# Swaps in a minibinder against a fibronectin type-III domain-containing protein

The target is a fibronectin type-III domain-containing protein from *Callorhinchus milii*.

Target sequence: EPYNLTLENSGTRDSLCVSWNGGIGQRDDYVISLYEFGSNTALKQDVIGNQSTKYSFKNLISGRKYTIAVYARADSYNSTAANATEWTYPSKPINLTIENNGSLETLSVSWSGSDGQRDDYVISLYELGSTAKMKEEVIGHQFTKHHFHKLTPGQSYSVEILARAGPYNSSNAIGTGTTCKCEIGLL

Starting binder: NYYYFLLQDFSDEEMEELQEEYREMRAALAARRAARAQPRADEEELQDEMELEREFEARLMAKKQQ

Predicted complex (target, then binder):
């Protein structure tokens, strides 16, 4: 049986690298299988020689959880499989747009999800130049728009948004916007 | 993507309501998980996630039909 199975994404969105120890004893080769988490059907399977102790799967979907199984073969006998799970990193949101649409107190934010999957988004609002977060919201994966209300007229804001998948966050998409300035009564 | 087309017919106000409904559903699930004395198996947690997503989609479809 292979042991010390280590599965790593190394900060990548589209690959996973598995490594293991073969142990003591004779073996002919290893069988390595990739599954989407919760699936019984292998997406990819390979057989590699007995001197290899690592393998890389590439062209994976970002922000997705995978299971990898490894077992050794010796003559007509298969070992017990060793399993590990890991996530690929999510991709950051793209096409971030912030508009006031003529509003004194509201900024409208829109974005696109990139390829792959995510559990949700985290959107944060700051006054421009401030490190103090004014507002933070978790936005379901279905949605690509958000409105910030009750803002100060004529004020510039910074918006940050990231995607989450399992324990991992994407990098931030960052943008700025300014609410409309109030002109009435300023004679 | 699938939700982009489903959600195009809603006003900004309706979209904010849907976002709040989903947020409330997620919060309720999180509260139920936190209240458990024992953690559940990964398969059961996956099933809970799928049921939540299915329920949200059903609410979305009902709102489109009135």
């Amino acid at each position: 049986e292979p042991y010390n199975l280590t599965l790593e994404n190394s900060g990548t969105r589209d690959s996973l690298c598995v490594s293991w120890n073969g142990g003591i004893g004779q073996r002919d080769d290893y069988v390595i299988s990739l599954y989407e988490f919760g699936s019984n059907t292998a997406l990819k399977q390979d057989v590699i020689g007995n001197q290899s102790t690592k393998y890389s799967f590439k062209n994976l979907i970002s922000g997705r959880k995978y299971t990898i199984a490894v077992y050794a073969r010796a003559d007509s006998y298969n070992s017990t499989a060793a399993n590990a799970t890991e996530w690929t990193y999510p991709s950051k949101p793209i096409n971030l747009t912030i508009e006031n649409n003529g509003s004194l107190e509201t900024l409208s934010v829109s974005w696109s999800g990139s390829d792959g999957q995510r559990d949700d988004y985290v959107i944060s609002l700051y006054e421009l130049g401030s490190t103090a977060k004014m507002k933070e919201e978790v936005i379901g994966h279905q949605f690509t728009k958000h409105h910030f209300h009750k803002l100060t007229p004529g004020q510039s804001y910074s918006v940050e948004i990231l995607a989450r998948a399992g324990p991992y966050n994407s990098s931030n998409a960052i943008g700025t916007g300014t609410t409309c300035k109030c002109e009435i009564g300023l004679l | 993507n699938y939700y982009y087309f489903l959600l195009q017919d809603f006003s900004d106000e309706e979209m904010e309501e849907l976002q709040e409904e989903y947020r409330e559903m997620r919060a309720a699930l999180a509260a139920r998980r936190a209240a458990r004395a024992q953690p559940r198996a990964d398969e059961e947690e996956l099933q809970d996630e799928m049921e939540l997503e299915r329920e949200f989609e059903a609410r979305l479809m009902a709102k489109k039909q009135q």

All structures and binding effects described here are predictions, not measurements.

## E16L, Q19T, D42V and E53K

In the starting binder, Glu16, Gln19 and Glu53 hydrogen-bond to the target: respectively to His149, the Lys145 backbone, and both His141 and Gln142. Binder Asp42 touches target Phe37. These swaps are predicted to weaken binding greatly, so the starting design stays. No reliable pose emerges, perhaps because several hydrogen-bonding groups change at once.

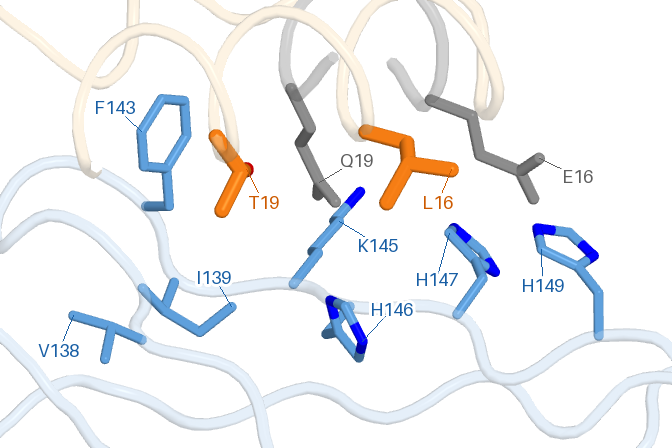
Q19T and E16L near target Phe143, Lys145, His147 and His149, with old side chains gray, new ones orange and target residues blue. The close-ups each come from a single predicted structure, whose polar contacts are dashed; some don't hold up in repeat predictions, and the text doesn't count them.

## D12S, E53D and F56Y

Binder Asp12 touches target His147, Glu53 bonds to target His141 and Gln142, and Phe56 rests against target Gln142 and Phe143. This variant is far inferior by the score. Ser12 and Tyr56 keep their partners, but Asp53, one carbon shorter than glutamate, hardly reaches its own. Lost reach is a plausible cause.

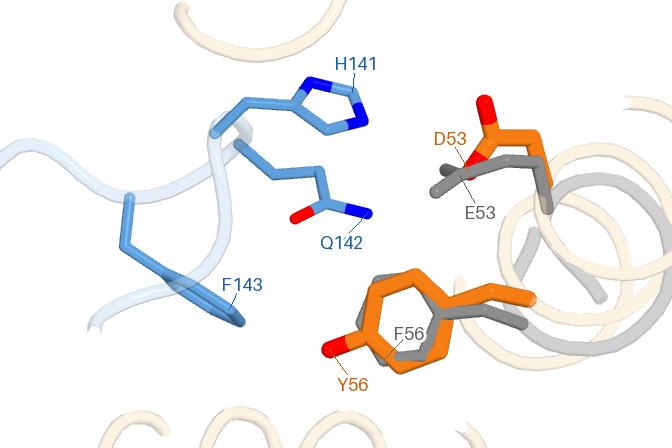
F56Y and E53D beside target His141, Gln142 and Phe143.

## D12R, E16Y and L18M

Binder Asp12 and Glu16 meet target His147, Glu16 also bonds to target His149, and Leu18 touches target Phe143. The combination is predicted to be strongly deleterious. The binder cannot be placed confidently; bulkier replacements for the two acids may fit poorly beside the histidines.

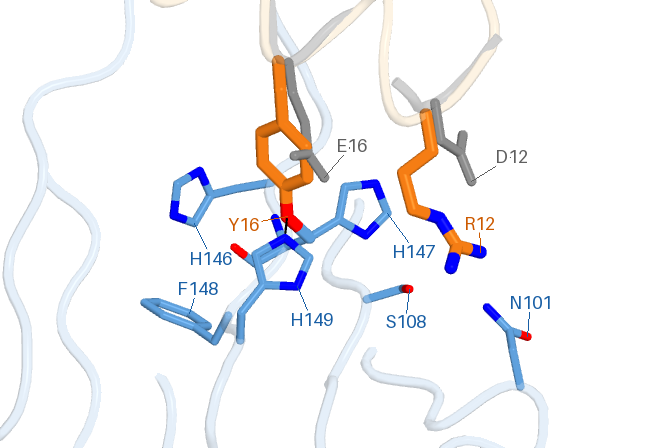
D12R and E16Y with target His146, His147, Phe148 and His149.

## E16I, Q19A and F56R

Binder Glu16 and Gln19 supply hydrogen bonds, and both Gln19 and Phe56 lie against target Phe143. Predicted binding weakens sharply, with no dependable pose. Isoleucine and alanine cannot make side-chain hydrogen bonds, and a charged arginine probably suits the nonpolar packing poorly.

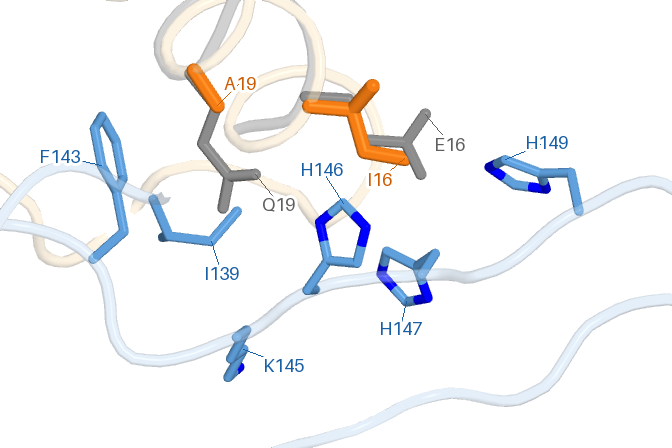
Q19A and E16I, overlaid on the earlier pose, near target Phe143, Lys145 and His149.

## Y3M, Y22L, R23W and D42L

Binder Tyr3 and Tyr22 contact the target's Gly140–Phe143 loop, and Asp42 touches target Phe37. Binder Arg23 forms a salt bridge with target Glu137 and bonds to the target's Val138 backbone. By the score, the variant is much inferior. Its placement is uncertain, possibly because it loses both aromatic rings and the charge pair.

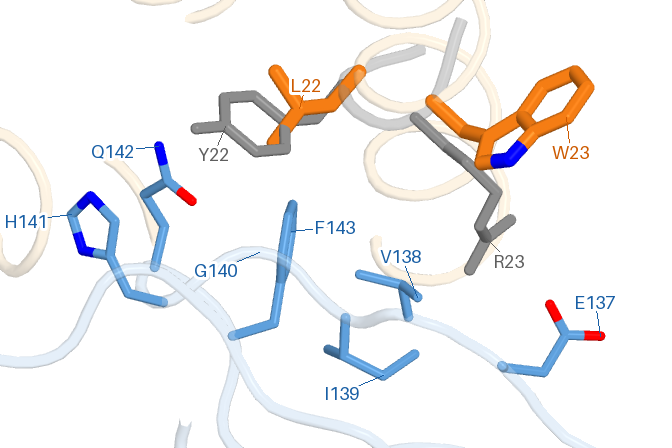
Y22L and R23W along target Glu137 to Phe143.

## L7F, F10L and R23K

Binder Leu7 touches target Gln142 and Phe143, Phe10 has no lasting target contact, and Arg23 engages target Glu137 and Val138. The swaps are predicted to be roughly neutral and are not kept. Phe7 retains the packing, while Lys23 keeps the salt bridge without the backbone bond. Binder Gln19 gains a hydrogen bond to target His146. Conserving side-chain character likely explains the tolerance.

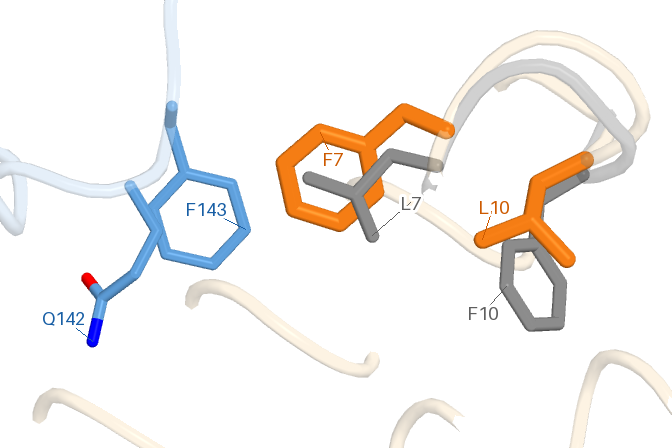
L7F and F10L with target Gln142 and Phe143.

## R33N, D48E, E53D and M61Q

Of these binder residues, only Glu53 steadily contacts the target, at His141 and Gln142. The variant is predicted to weaken binding. Asp53 bonds only to His141, and gains elsewhere, including a salt bridge from binder Asp42 to target Lys65, do not compensate. The shorter acid is again a suspect, though not tested alone.

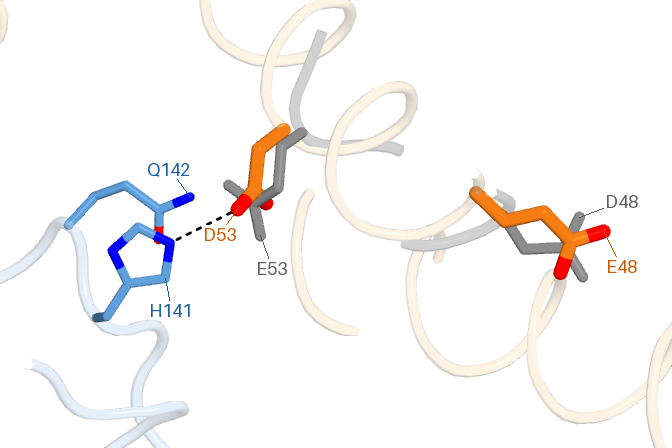
E53D and D48E with target His141 and Gln142.

## Y3Q, L18Y and Y22L

Binder Tyr3, Leu18 and Tyr22 all lean on the target's Gly140–Phe143 loop. Swapping them is predicted to be highly deleterious. No convincing pose results; removing two rings and adding one elsewhere may distort the surface that receives the loop.

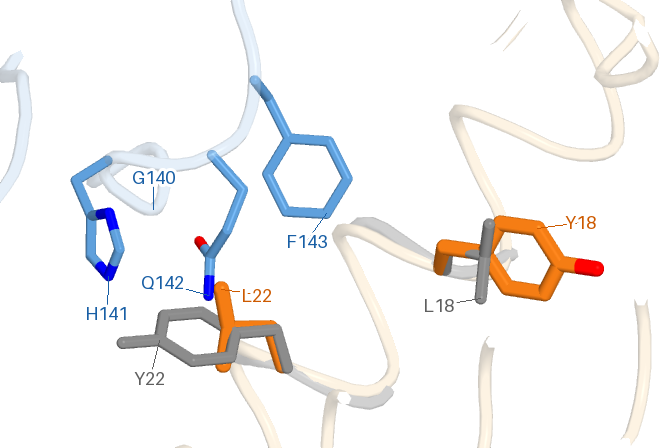
Y22L and L18Y, overlaid on the earlier pose, beside target Gly140 to Phe143.

## Y3I, L18Y, E53S and F56L

Binder Tyr3 and Glu53 meet target His141 and Gln142, while Leu18 and Phe56 touch target Phe143. This variant is far inferior to the best design so far by the score. With no trustworthy pose, one can only infer that smaller residues at 3, 53 and 56 leave the loop poorly supported.

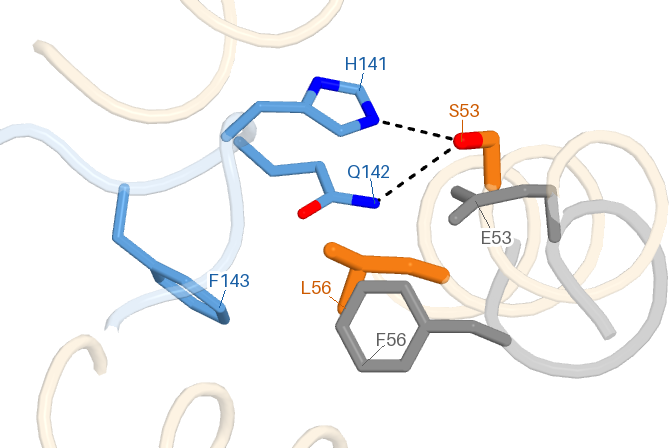
F56L and E53S near target His141, Gln142 and Phe143.

## D42P, E43Q and F56I

Binder Asp42 touches target Phe37, Glu43 lacks a steady partner, and Phe56 meets target Gln142 and Phe143. The swaps are predicted to weaken binding severely. Pro42 keeps its contact, and Gln43 touches target Gly38 and bonds to target Asn40. However, Ile56 only grazes Gln142, and binder Leu7 and Glu53 lose some loop packing. These losses probably outweigh the gains.

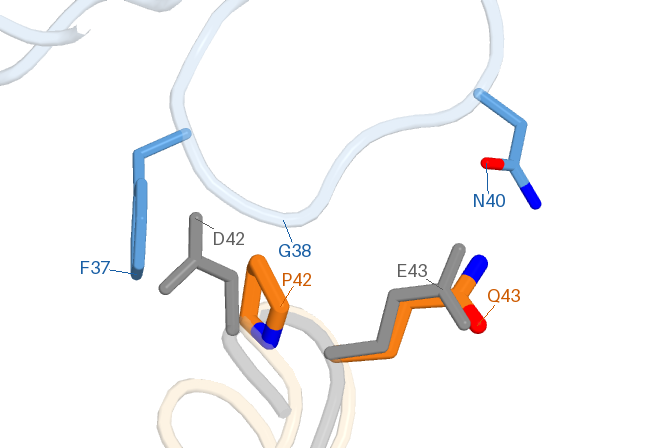
D42P and E43Q near target Phe37, Gly38 and Asn40, with the old binder overlaid on the new pose.

## L7M, M15K, Y22Q and F56W

Binder Leu7, Met15, Tyr22 and Phe56 all contact target Phe143. The predicted effect is strongly deleterious, and the pose is unresolved. Lysine and glutamine may be too polar for this site, and tryptophan may crowd it.

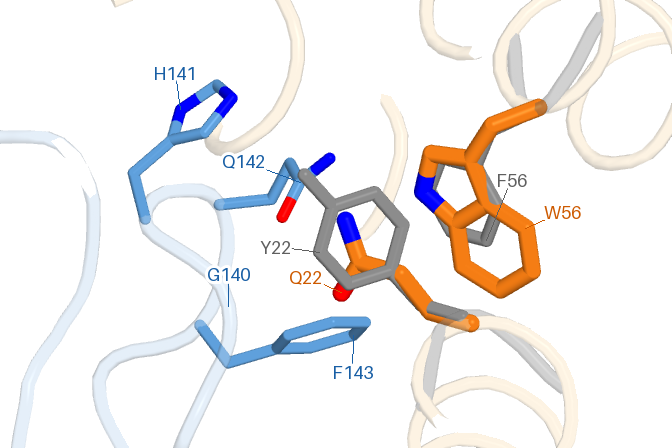
Y22Q and F56W, overlaid on the earlier pose, beside target Gly140 to Phe143.

## E16M, R23N and E53Y

Binder Glu16, Arg23 and Glu53 make polar links to target residues including His149, Glu137 and His141, respectively. The variant is greatly inferior by the score. Met16 and Tyr53 still touch those histidines but form no hydrogen bonds, and Asn23 loses the salt bridge. Mere contact seems a poor substitute for polar pairing.

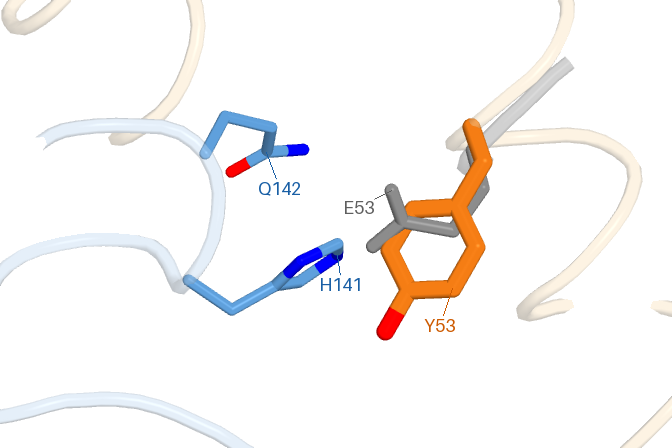
E53Y beside target His141 and Gln142.

## Y3R, L7A, L46I and F56M

Binder Tyr3, Leu7 and Phe56 all meet target Gln142, while Leu46 brushes target Gly38. A large weakening of binding is predicted. The binder shifts: Arg3 pairs with target Asp119, Ala7 makes a backbone hydrogen bond with Gln142, Ile46 reaches target Phe37, and Met56 misses target Phe143. The new contacts apparently cannot replace the original fit.

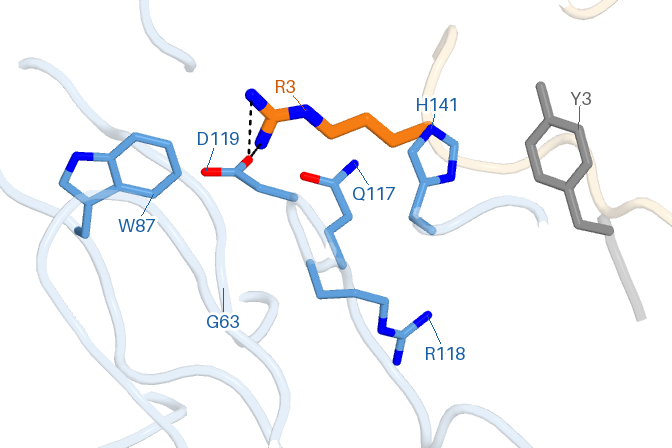
Y3R near target Asp119 and His141, with the old binder overlaid on the new pose.

## D12L, L18Y and E53Y

Binder Asp12 touches target His147, Leu18 touches target Phe143, and Glu53 bonds to target His141 and Gln142. These swaps are predicted to be very deleterious. No credible pose is found. Tyr18 may be too bulky, and Tyr53 probably cannot reproduce glutamate's bonds.

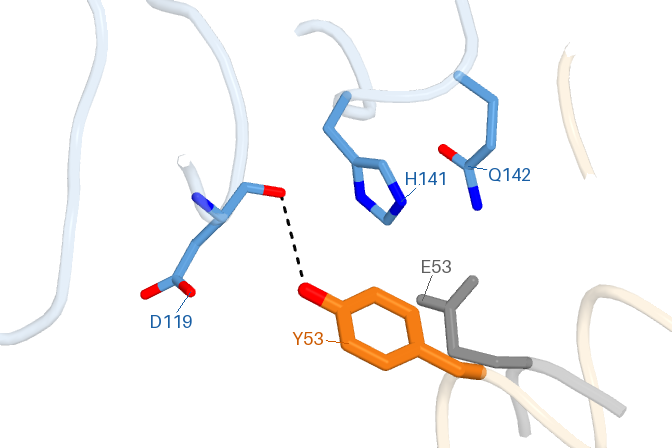
E53Y with target Asp119, His141 and Gln142.

## Y3W, E14Q, D42P and L46V

Binder Tyr3 lies against target His141 and Gln142, Glu14 has no steady partner, Asp42 touches target Phe37, and Leu46 grazes target Gly38. The variant is predicted to strengthen binding and becomes the best design so far.

Trp3 keeps the same partners, and Pro42 and Val46 both meet Phe37. Binder Asp12 gains a hydrogen bond to target His147, while Tyr22 loses contact with target Phe143. A broader ring against the loop and nonpolar neighbors for Phe37 may both help, but no swap is isolated.

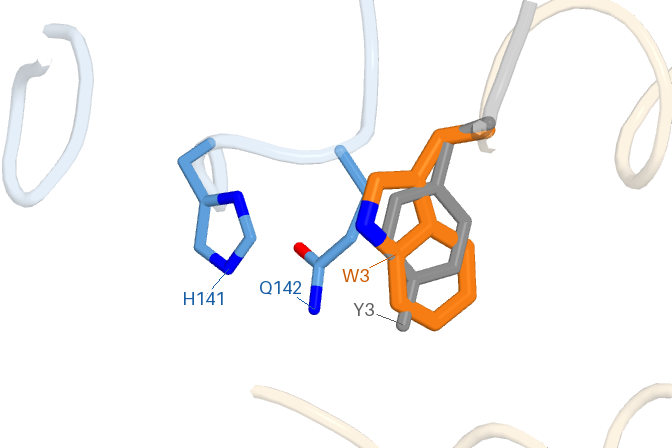
Y3W beside target His141 and Gln142.

## F10V, Q38S and A58V

Binder Phe10 and Gln38 sit in loops and Ala58 in the third helix; none steadily touches the target. This variant is superior by the score, so its swaps are carried forward with the previous four. The new residues make no lasting target contact either. Binder Gln19 gains packing against target Ile139, but the contacts do not clearly explain the improvement.

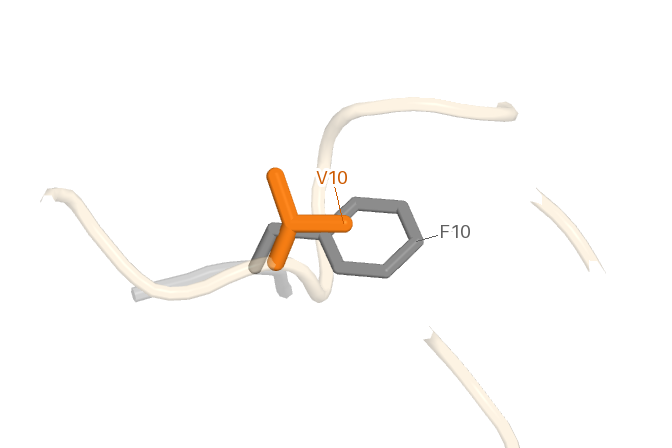
F10V, with no target residue near enough to show.

## W3Q, E16Q and R23H

Binder Trp3 rests on target His141 and Gln142, Glu16 bonds to target His149, and Arg23 pairs with target Glu137. The swaps are predicted to weaken binding greatly and are dropped. Gln3 and Gln16 scarcely reach their partners, His23 disengages, and binder Gln19 and Glu53 each lose a hydrogen bond. Losing the ring and the polar links together is the likely cause.

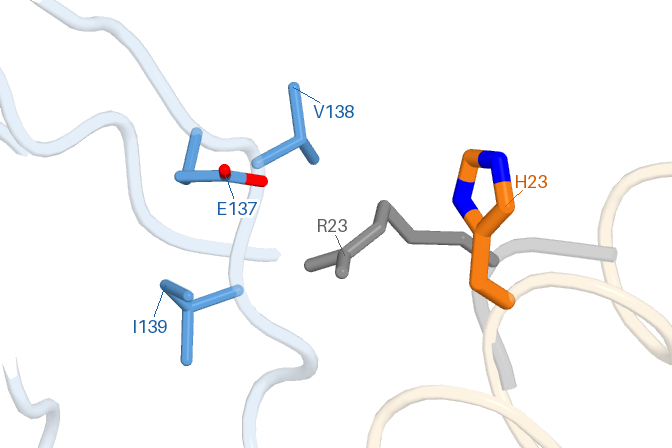
R23H near target Glu137, Val138 and Ile139.

## L7N, E16T, Y22Q and P42I

Binder Leu7 and Tyr22 contact the target's Gly140–Phe143 loop, Glu16 bonds to target His149, and Pro42 touches target Phe37. By the score, this variant is far inferior to the best design so far. It has no reliable pose. Asn7 and Gln22 may pack poorly, and Thr16 may fall short of the histidine.

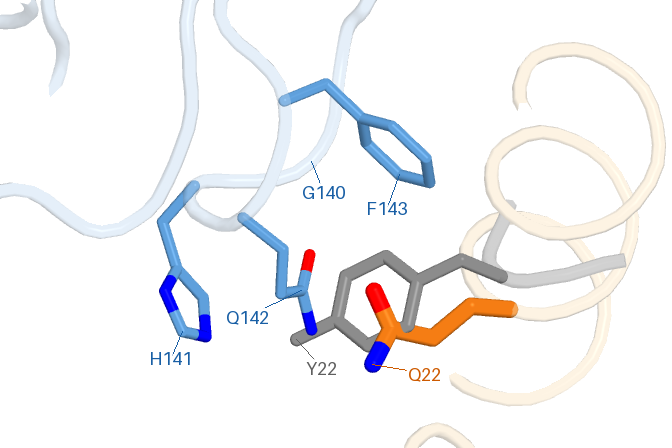
Y22Q, overlaid on the earlier pose, beside target Gly140 to Phe143.

## The final design and what this target wants

The overall best carries Y3W, F10V, E14Q, Q38S, D42P, L46V and A58V. It is superior to the start by the score, and its interface is predicted with confidence.

Final sequence: NYWYFLLQDVSDEQMEELQEEYREMRAALAARRAARASPRAPEEEVQDEMELEREFEVRLMAKKQQ

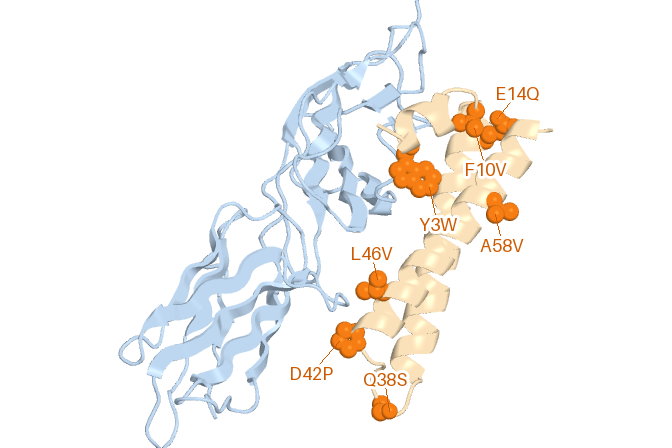
The final complex, with the target pale blue, the binder pale orange and side chains that differ from the start as orange spheres.

The predictions favor a binder that cradles the target's Gly140–Phe143 loop, with aromatic residues at binder positions 3, 22 and 56 and nonpolar ones at 7, 15 and 18. Small nonpolar residues at 42 and 46 appear to suit target Phe37.

They also favor polar partners with enough reach: binder Glu53 for target His141 and Gln142, Asp12 and Glu16 for target His147 and His149, Gln19 for the target's Lys145 backbone and His146, and arginine or perhaps lysine at 23 for target Glu137.

Because the swaps come in groups, each preference is an inference. The predictions argue against shortening Glu53, replacing Phe56, removing the positive charge at 23, putting tyrosine at 18, or trading packing around the target loop for new contacts elsewhere.